# Tuning an antibody against early nodulin-like protein 16

The target is the phytocyanin domain of Arabidopsis thaliana early nodulin-like protein 16: KRWTVGDNKFWNPNINYTIWAQDKHFYLDDWLYFVYERNQYNVIEVNETNYISCNPNNPIANWSRGAGRDLVHLNVTRHYYLISGNGGGCYGGMKLAVLVEK

The starting binder is an antibody Fv, its heavy (HC) and light (LC) chains each numbered sequentially: VH: EVQLVESGGGLVKPGGSLRLSCAASGFTFSDYTMHWVRQTPEKRLEWVATIMGGISSKYFPDSVKGRFTISRDNAKNSLYLQMNSLRAEDTAVYYCAREDLGVTDEPTDALDVWGQGTTVTVSS VL: DIVMTQTPLSLSVTPGQPASISCKSSQRLLELDGLTFLNWYLQKPGQSPQLLIYYASNRASGVPDRFSGSGSGTDFTLKISRVEAEDVGVYYCMQGYDYPYTFGGGTKVEIK

Structure prediction before any mutation:
């Protein structure tokens, strides 16, 4: 299944992605689809500590391809922590935590 | 029942301006990313503008960037294209089209509905 | 910009015979578990374009199963297994992978 993160509000500041995610179940080989303004934000995967602190340094992965349309493959059963490391986005709420099941 | 209807085309001199409208019906307009695509007299299709549904993100090719502006009014189910500093090469039939970027239950990530088009002629 | 190149430019087909149209992209259209943002449109005479194929191989609603799409990477093909009179028009491929979205130059299909 492909999930458009944030639905029709997409990947944007001042949206609570914890609320967006709370009624959903994410399974192995699901995809997260991030749609946002090119060059304003990005999509990086960080550890839990850096997710909490909005620290973009030393990310686990940079999923950004430069077009403002990024796909994150949930190919391991673990927590994924995704933030915007650009534009102050994480401090503005551009952070998402998901737990992949099975 | 899904419909897109363009209006506002016409004859305009180089350097002039024109505003196109697209009226949408039969679907939840705010869920869809909207585009303007033009077809030249040589029958080539050229994408000219994009505006996202729930955010203000807008995209343009270099050929129109700085001259064209796209906007939408979700309360009125309406899409607009403001064209300024028009040139002969802007002569085309202009279509509005919708795209579902994974917001609905069965997305296509494609321009799945097009209007009938409105003709813009830029001529001295 | 990703350049989309279609061949042939025109195709004259005896009714009931197959037709094949090629679309090549100037760079790979990345596939993430089968999602290739490559679309096919048909513009019938006097009409606006209509979606035929999305994700390179998925038929849009109401499109007959004589239409099929295939391909990956840079090479894509639209096939019509048995051309009918209502299939006349100009066929366009399009990539929706990266801005600017770009179309192929079109292939005119006629009945001879």
């Amino acid at each position: 299944k492909r999930w458009t993160v944030g639905d029709n509000k997409f990947w944007n500041p001042n949206i609570n992605y914890t609320i967006w995610a709370q009624d959903k179940h994410f399974y192995l080989d699901d995809w997260l689809y991030f749609v946002y303004e090119r060059n304003q934000y990005n999509v990086i995967e960080v550890n839990e500590t850096n997710y909490i602190s909005c620290n973009p340094n030393n990310p686990i992965a940079n999923w950004s391809r430069g077009a403002g349309r990024d796909l994150v493959h949930l190919n391991v059963t673990r927590h994924y922590y995704l933030i915007s490391g650009n534009g102050g986005g994480c401090y503005g709420g551009m952070k998402l935590a998901v737990l992949v099941e099975k | 029942e899904v419909q897109l209807v363009e209006s506002g085309g016409g004859l305009v001199k180089p350097g002039g301006s024109l505003r196109l409208s697209c009226a949408a019906s039969g679907f939840t307009f705010s869920d869809y990313t909207m585009h303007w695509v033009r077809q030249t007299p040589e029958k080539r299709l050229e994408w000219v503008a994009t505006i996202m549904g729930g955010i203000s993100s807008k995209y343009f090719p270099d050929s129109v960037k700085g001259r064209f502006t796209i906007s939408r009014d979700n309360a009125k189910n309406s899409l607009y294209l403001q064209m300024n500093s028009l040139r002969a090469e802007d002569t085309a039939v202009y279509y509005c089209a919708r795209e579902d970027l994974g917001v609905t239950d069965e997305p296509t990530d494609a321009l799945d509905v097009w209007g009938q088009g409105t003709t813009v002629t830029v001529s001295s | 910009d990703i350049v989309m190149t279609q061949t042939p430019l025109s195709l004259s087909v005896t009714p009931g015979q197959p037709a094949s149209i090629s679309c090549k992209s100037s760079q790979r259209l990345l596939e993430l578990d089968g999602l290739t943002f490559l679309n096919w449109y048909l513009q019938k005479p006097g009409q606006s374009p209509q979606l035929l194929i999305y994700y390179a191989s998925n038929r849009a609603s109401g499109v007959p199963d004589r239409f099929s799409g295939s391909g990956s990477g840079t090479d894509f093909t639209l096939k019509i297994s048995r051309v009918e009179a209502e299939d006349v028009g100009v066929y366009y491929c399009m990539q929706g992978y990266d801005y600017p979205y770009t179309f192929g130059g079109g292939t005119k299909v006629e009945i001879k």

Every structure and binding outcome here is a computed prediction, not a measurement.

## 1. HC S30H/D31Q/G54E and LC Y99W

Would these swaps make the complex more or less stable?

Prediction: Less stable. The starting design remains the template, the best design so far.

HC H30 adds hydrogen bonds to target N8, and HC E54 packs against target N8 and K9. HC Q31 and LC W99 stay peripheral. The added contacts do not explain the decline.

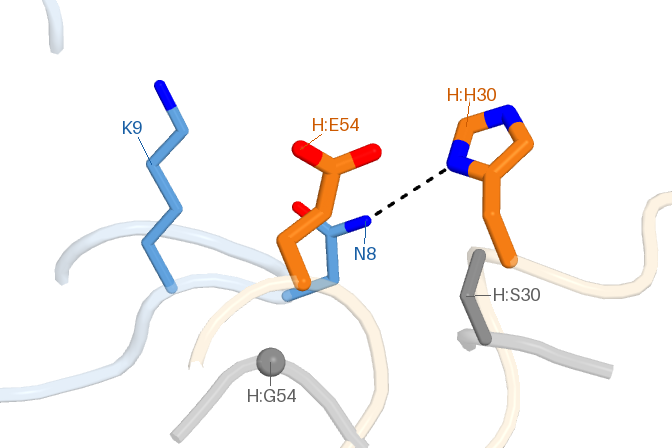
HC G54E/S30H near target N8 and K9, with old side chains gray, new ones orange and target residues blue. In every panel, a dashed line is a polar contact in that particular model; a bond that most other predictions lack is treated as absent in the text.

## 2. HC D31Y and LC D33I/L35D/F37D

Is this variant expected to bind more strongly than the template?

Prediction: No, far weaker.

In the template, LC D33 hydrogen-bonds to target W31 and rests against it, while LC L35 and F37 graze target R2. The variant cannot be placed reliably, so its contacts are unknown. Losing that hydrogen bond and charging two hydrophobic positions are both plausible costs.

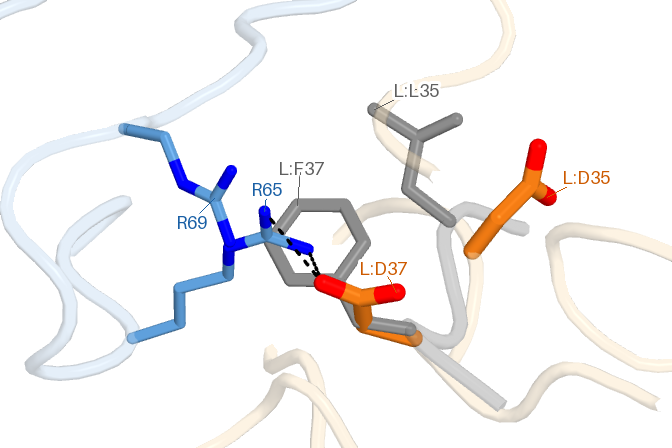
LC F37D/L35D with target R65 and R69, the old binder overlaid on the new pose.

## 3. HC S30L and LC Y97Q

How does this pair change predicted affinity?

Prediction: It probably leaves it unchanged, and the template stays.

Both positions touch the target only lightly, before and after. Elsewhere, HC Y59 gains contacts with target Y36 and E37, while LC D98 loses its salt bridge to target R38. Such gains and losses may cancel.

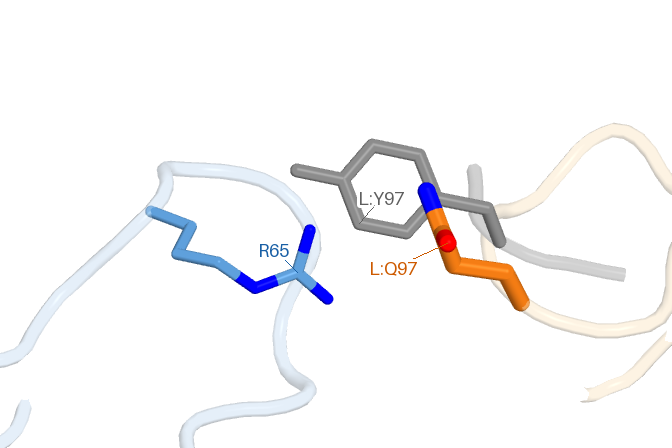
LC Y97Q beside target R65.

## 4. HC L101M

Would methionine here make the complex more or less stable?

Prediction: Less stable.

HC L101, in the CDR-H3 loop, packs against target F10 and makes a backbone hydrogen bond to target T4. With methionine, the pose is uncertain. Both side chains are hydrophobic, which suggests that leucine's branched shape matters.

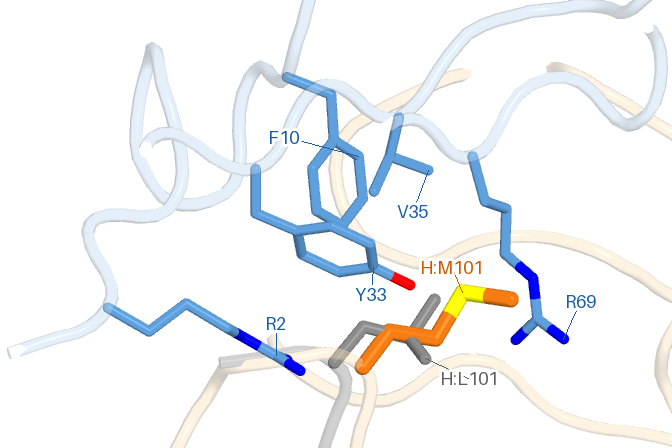
HC L101M among target R2, F10, Y33, V35 and R69.

## 5. HC D31H/G53L and LC Y55E/Y99F

Is this variant a stronger predicted binder than the template?

Prediction: No, much weaker.

The original residues only brush the target: HC D31 and G53 at N8, LC Y55 at R2, and LC Y99 at R38. No dependable pose emerges afterward, so the contacts cannot identify a culprit.

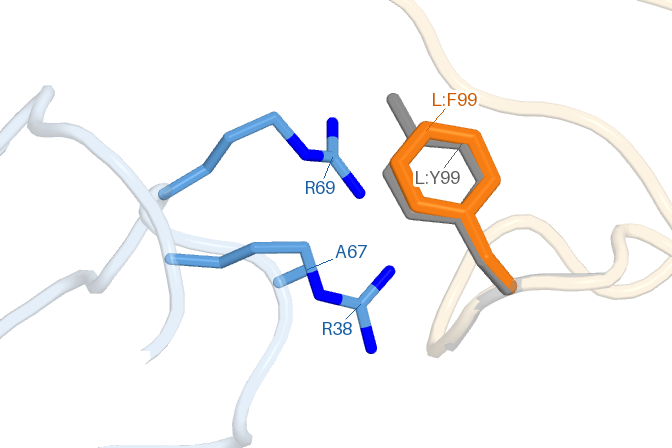
LC Y99F with target R38, A67 and R69, the old binder overlaid on the new pose.

## 6. HC D31N/G54L/P107W and LC F37Y

What do these swaps do to modelled affinity?

Prediction: They probably raise it. This variant becomes the template.

HC N31 now hydrogen-bonds to target N8. HC L54 keeps glycine's backbone bond to that residue and adds packing against target N8 and K9. Two glancing contacts with target R2 also firm up: HC W107 lies against it, and the new hydroxyl of LC Y37 hydrogen-bonds to it. Aromatic rings suit arginine's flat, charged end, though this variant alone cannot apportion credit.

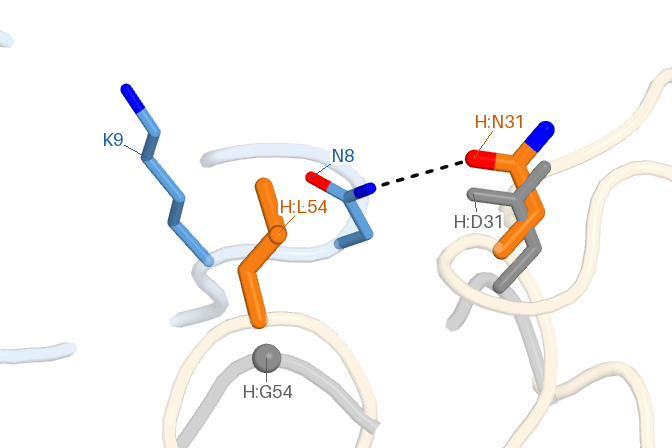
HC G54L/D31N beside target N8 and K9.

## 7. HC S57I and LC L32G

With this pair in the binder, is the complex more or less stable?

Prediction: More stable. Both swaps join the template.

HC S57 has no consistent partner, whereas isoleucine reaches target Y36 and E37. Nearby, HC Y59 gains a hydrogen bond to the backbone of target R38. LC G32 gives up leucine's packing against target W31. The new HC contacts may outweigh that loss, or glycine may let its loop settle better.

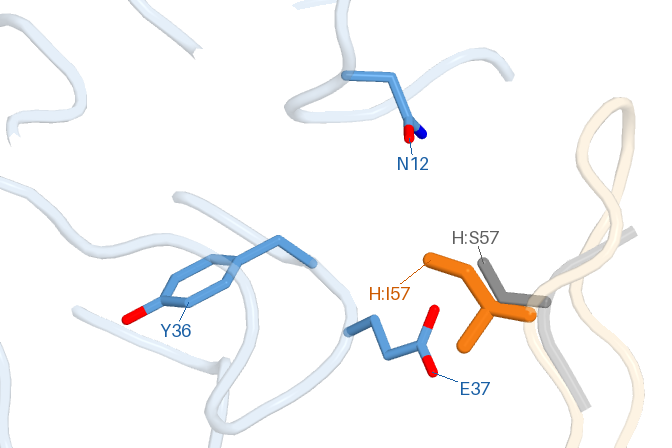
HC S57I near target N12, Y36 and E37.

## 8. HC V103F

Is HC V103F expected to bind more tightly than the template?

Prediction: No, more weakly.

Valine nestles against target loop residues D7, N8 and F10. Phenylalanine meets target T4, F10 and Y33 in a shifted pose, and HC S30 and N31 lose their hydrogen bonds to target N8. The ring seems too bulky for the original fit.

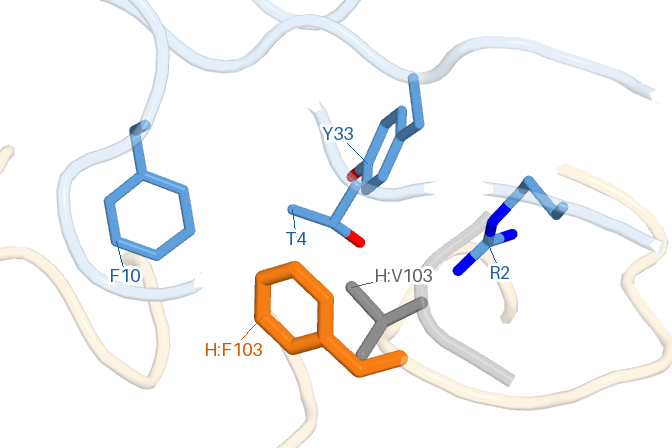
HC V103F with target R2, T4, F10 and Y33, the old binder overlaid on the new pose.

## 9. HC I57S/L101F

How does this combination change computed affinity?

Prediction: It probably lowers it sharply.

The binder adopts a different pose. HC S57 trades packing against target Y36 and E37 for a hydrogen bond to the latter. HC F101 retains a backbone bond to target R2 but loses leucine's contacts with target T4 and F10. Either swap could contribute.

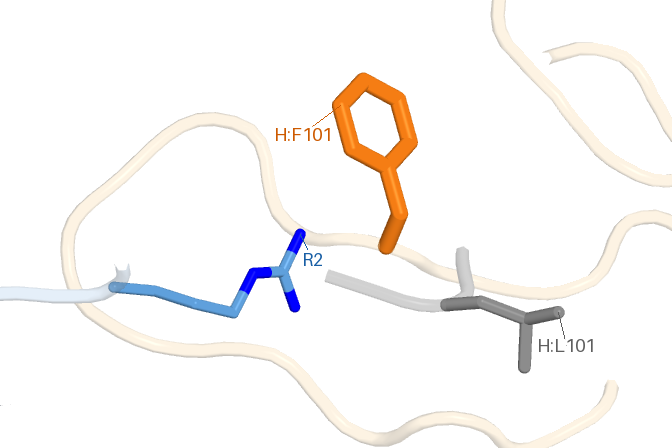
HC L101F with target R2, the old binder overlaid on the new pose.

## 10. LC L35F

Would phenylalanine here leave the complex more or less stable?

Prediction: More stable. The swap enters the template.

Leucine at this CDR-L1 position makes no lasting contact, but phenylalanine spans target strand residues R2, W31 and L71. Its broad ring plausibly suits this mix of arginine, aromatic and aliphatic surfaces. LC Y55 also gains a hydrogen bond to target R2, although HC S30 and L54 lose backbone bonds to target N8.

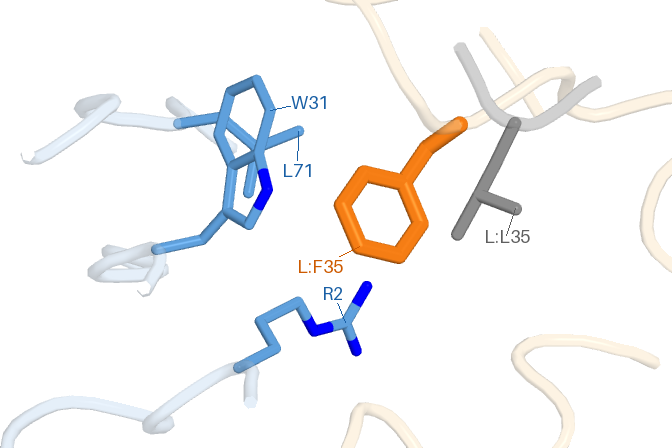
LC L35F with target R2, W31 and L71.

## 11. HC L101Y and LC Y101E

Does this pair make a stronger predicted binder?

Prediction: No, a weaker one.

HC Y101 still engages target T4 and F10, but neighboring HC G102 loses its backbone bond to target T4. LC E101 replaces tyrosine's hydrogen bond and packing at target R69 with a salt bridge. The charge pair may not repay the lost ring, or the larger HC residue may disturb its loop.

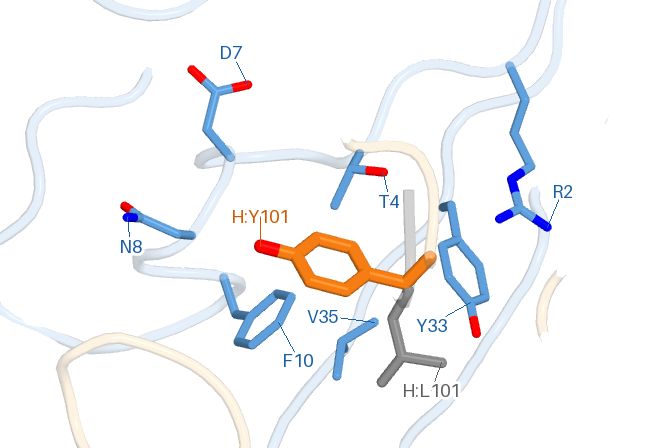
HC L101Y among target residues including R2, T4 and F10.

## 12. LC E31L

How does leucine here change expected affinity?

Prediction: It probably lowers it.

Both side chains pack against target R65 and L71, but only glutamate forms a salt bridge with the first and a hydrogen bond to the backbone of the second. These apparently justify placing an acid near target D70, despite the like charge. LC F35 also loses its packing against target R2 and W31.

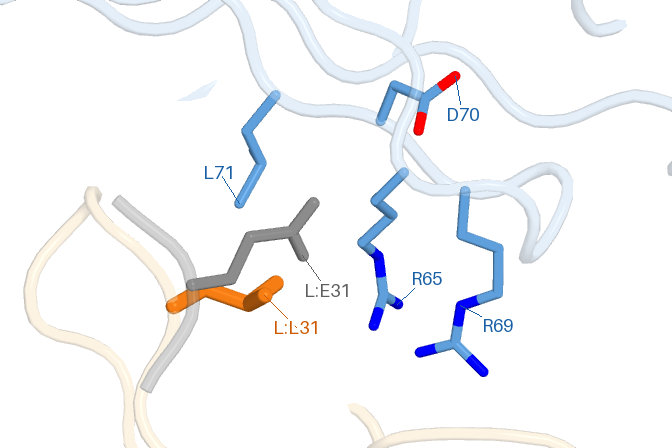
LC E31L near target R65, R69, D70 and L71.

## 13. HC E99Y and LC G32V

Would the complex be more or less stable with these swaps?

Prediction: Far less stable.

HC position 99 only skims target R69 either way. LC V32 gains packing against target W31 and L71, while its neighbor LC E31 loses packing against target R65, and HC M52 and Y59 also shed contacts. Valine may distort its loop, or removing an acid near target R69 may hurt. Neither clearly explains so large a drop.

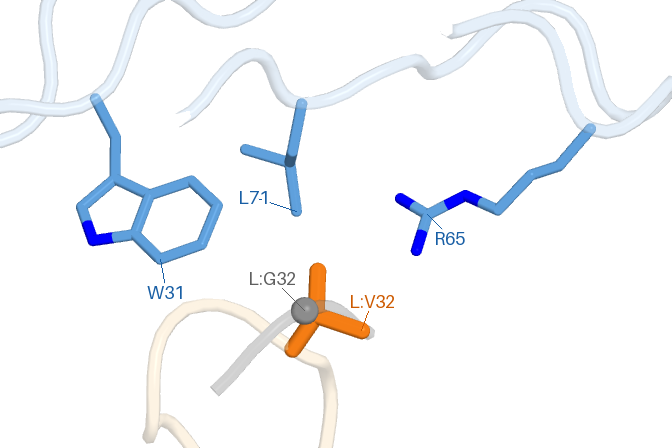
LC G32V near target W31, R65 and L71.

## 14. HC W107I

Is HC W107I predicted to bind more strongly than the template?

Prediction: No, more weakly.

Tryptophan lies against target R2, which isoleucine hardly reaches. Contacts also shuffle elsewhere: HC E99 gains a salt bridge to target R69, and LC E31 loses one to target R65. Since the original proline also makes little contact, a broad aromatic face seems valuable here.

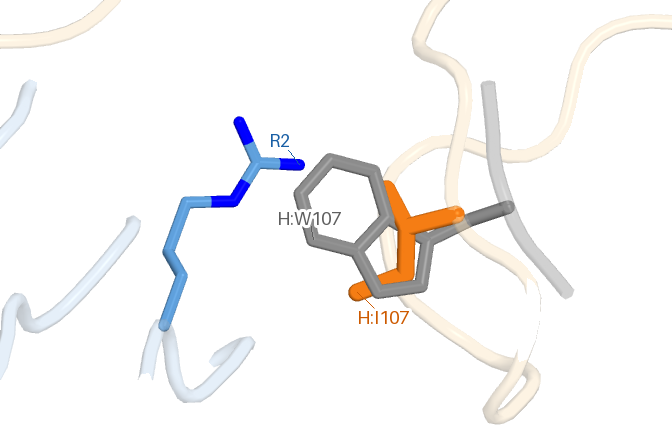
HC W107I beside target R2.

## What this target wants

The best design is variant 10, which carries HC D31N/G54L/S57I/P107W and LC L32G/L35F/F37Y. It is predicted to bind far better than the start, with a confidently modelled interface.

Its sequence is: VH: EVQLVESGGGLVKPGGSLRLSCAASGFTFSNYTMHWVRQTPEKRLEWVATIMGLISIKYFPDSVKGRFTISRDNAKNSLYLQMNSLRAEDTAVYYCAREDLGVTDEWTDALDVWGQGTTVTVSS VL: DIVMTQTPLSLSVTPGQPASISCKSSQRLLEGDGFTYLNWYLQKPGQSPQLLIYYASNRASGVPDRFSGSGSGTDFTLKISRVEAEDVGVYYCMQGYDYPYTFGGGTKVEIK

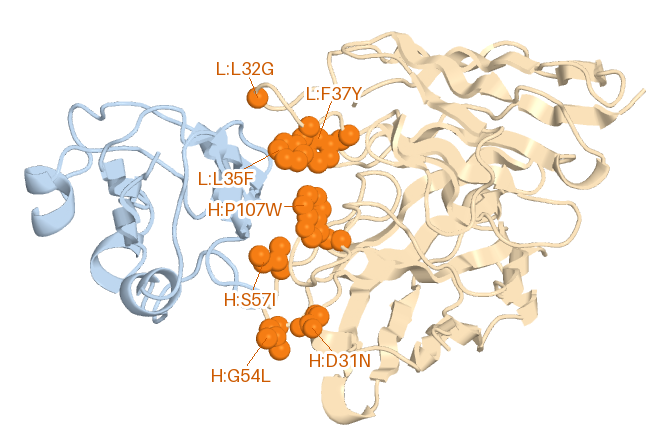
The final complex, with the target pale blue, the binder pale orange and side chains that differ from the start as orange spheres.

The predictions favor aromatic rings around target R2. Single swaps support both HC W107 and LC F35, which also covers target W31 and L71. Acidic partners accompany the target's arginines: HC D109 pairs with R2, LC D98 with R38 and LC E31 with R65, though only the last is tested directly. LC Y101 offers target R69 both a ring and a hydrogen bond.

Around target F10, the models prefer moderately sized, branched hydrophobic residues, namely HC L101 and V103, with the backbone of HC L101 and G102 bonding to target T4. They also favor designs with HC N31 and L54 at target N8, HC I57 at target Y36 and E37, and glycine at LC 32, although that evidence comes from combined swaps.

The predictions argue against methionine at HC 101, phenylalanine at HC 103, and aliphatic replacements for LC E31 or HC W107. Rings at HC 101 also fare poorly, but are tested only alongside other swaps. Extra bulk appears most useful where it reaches more of the target without displacing the central contacts.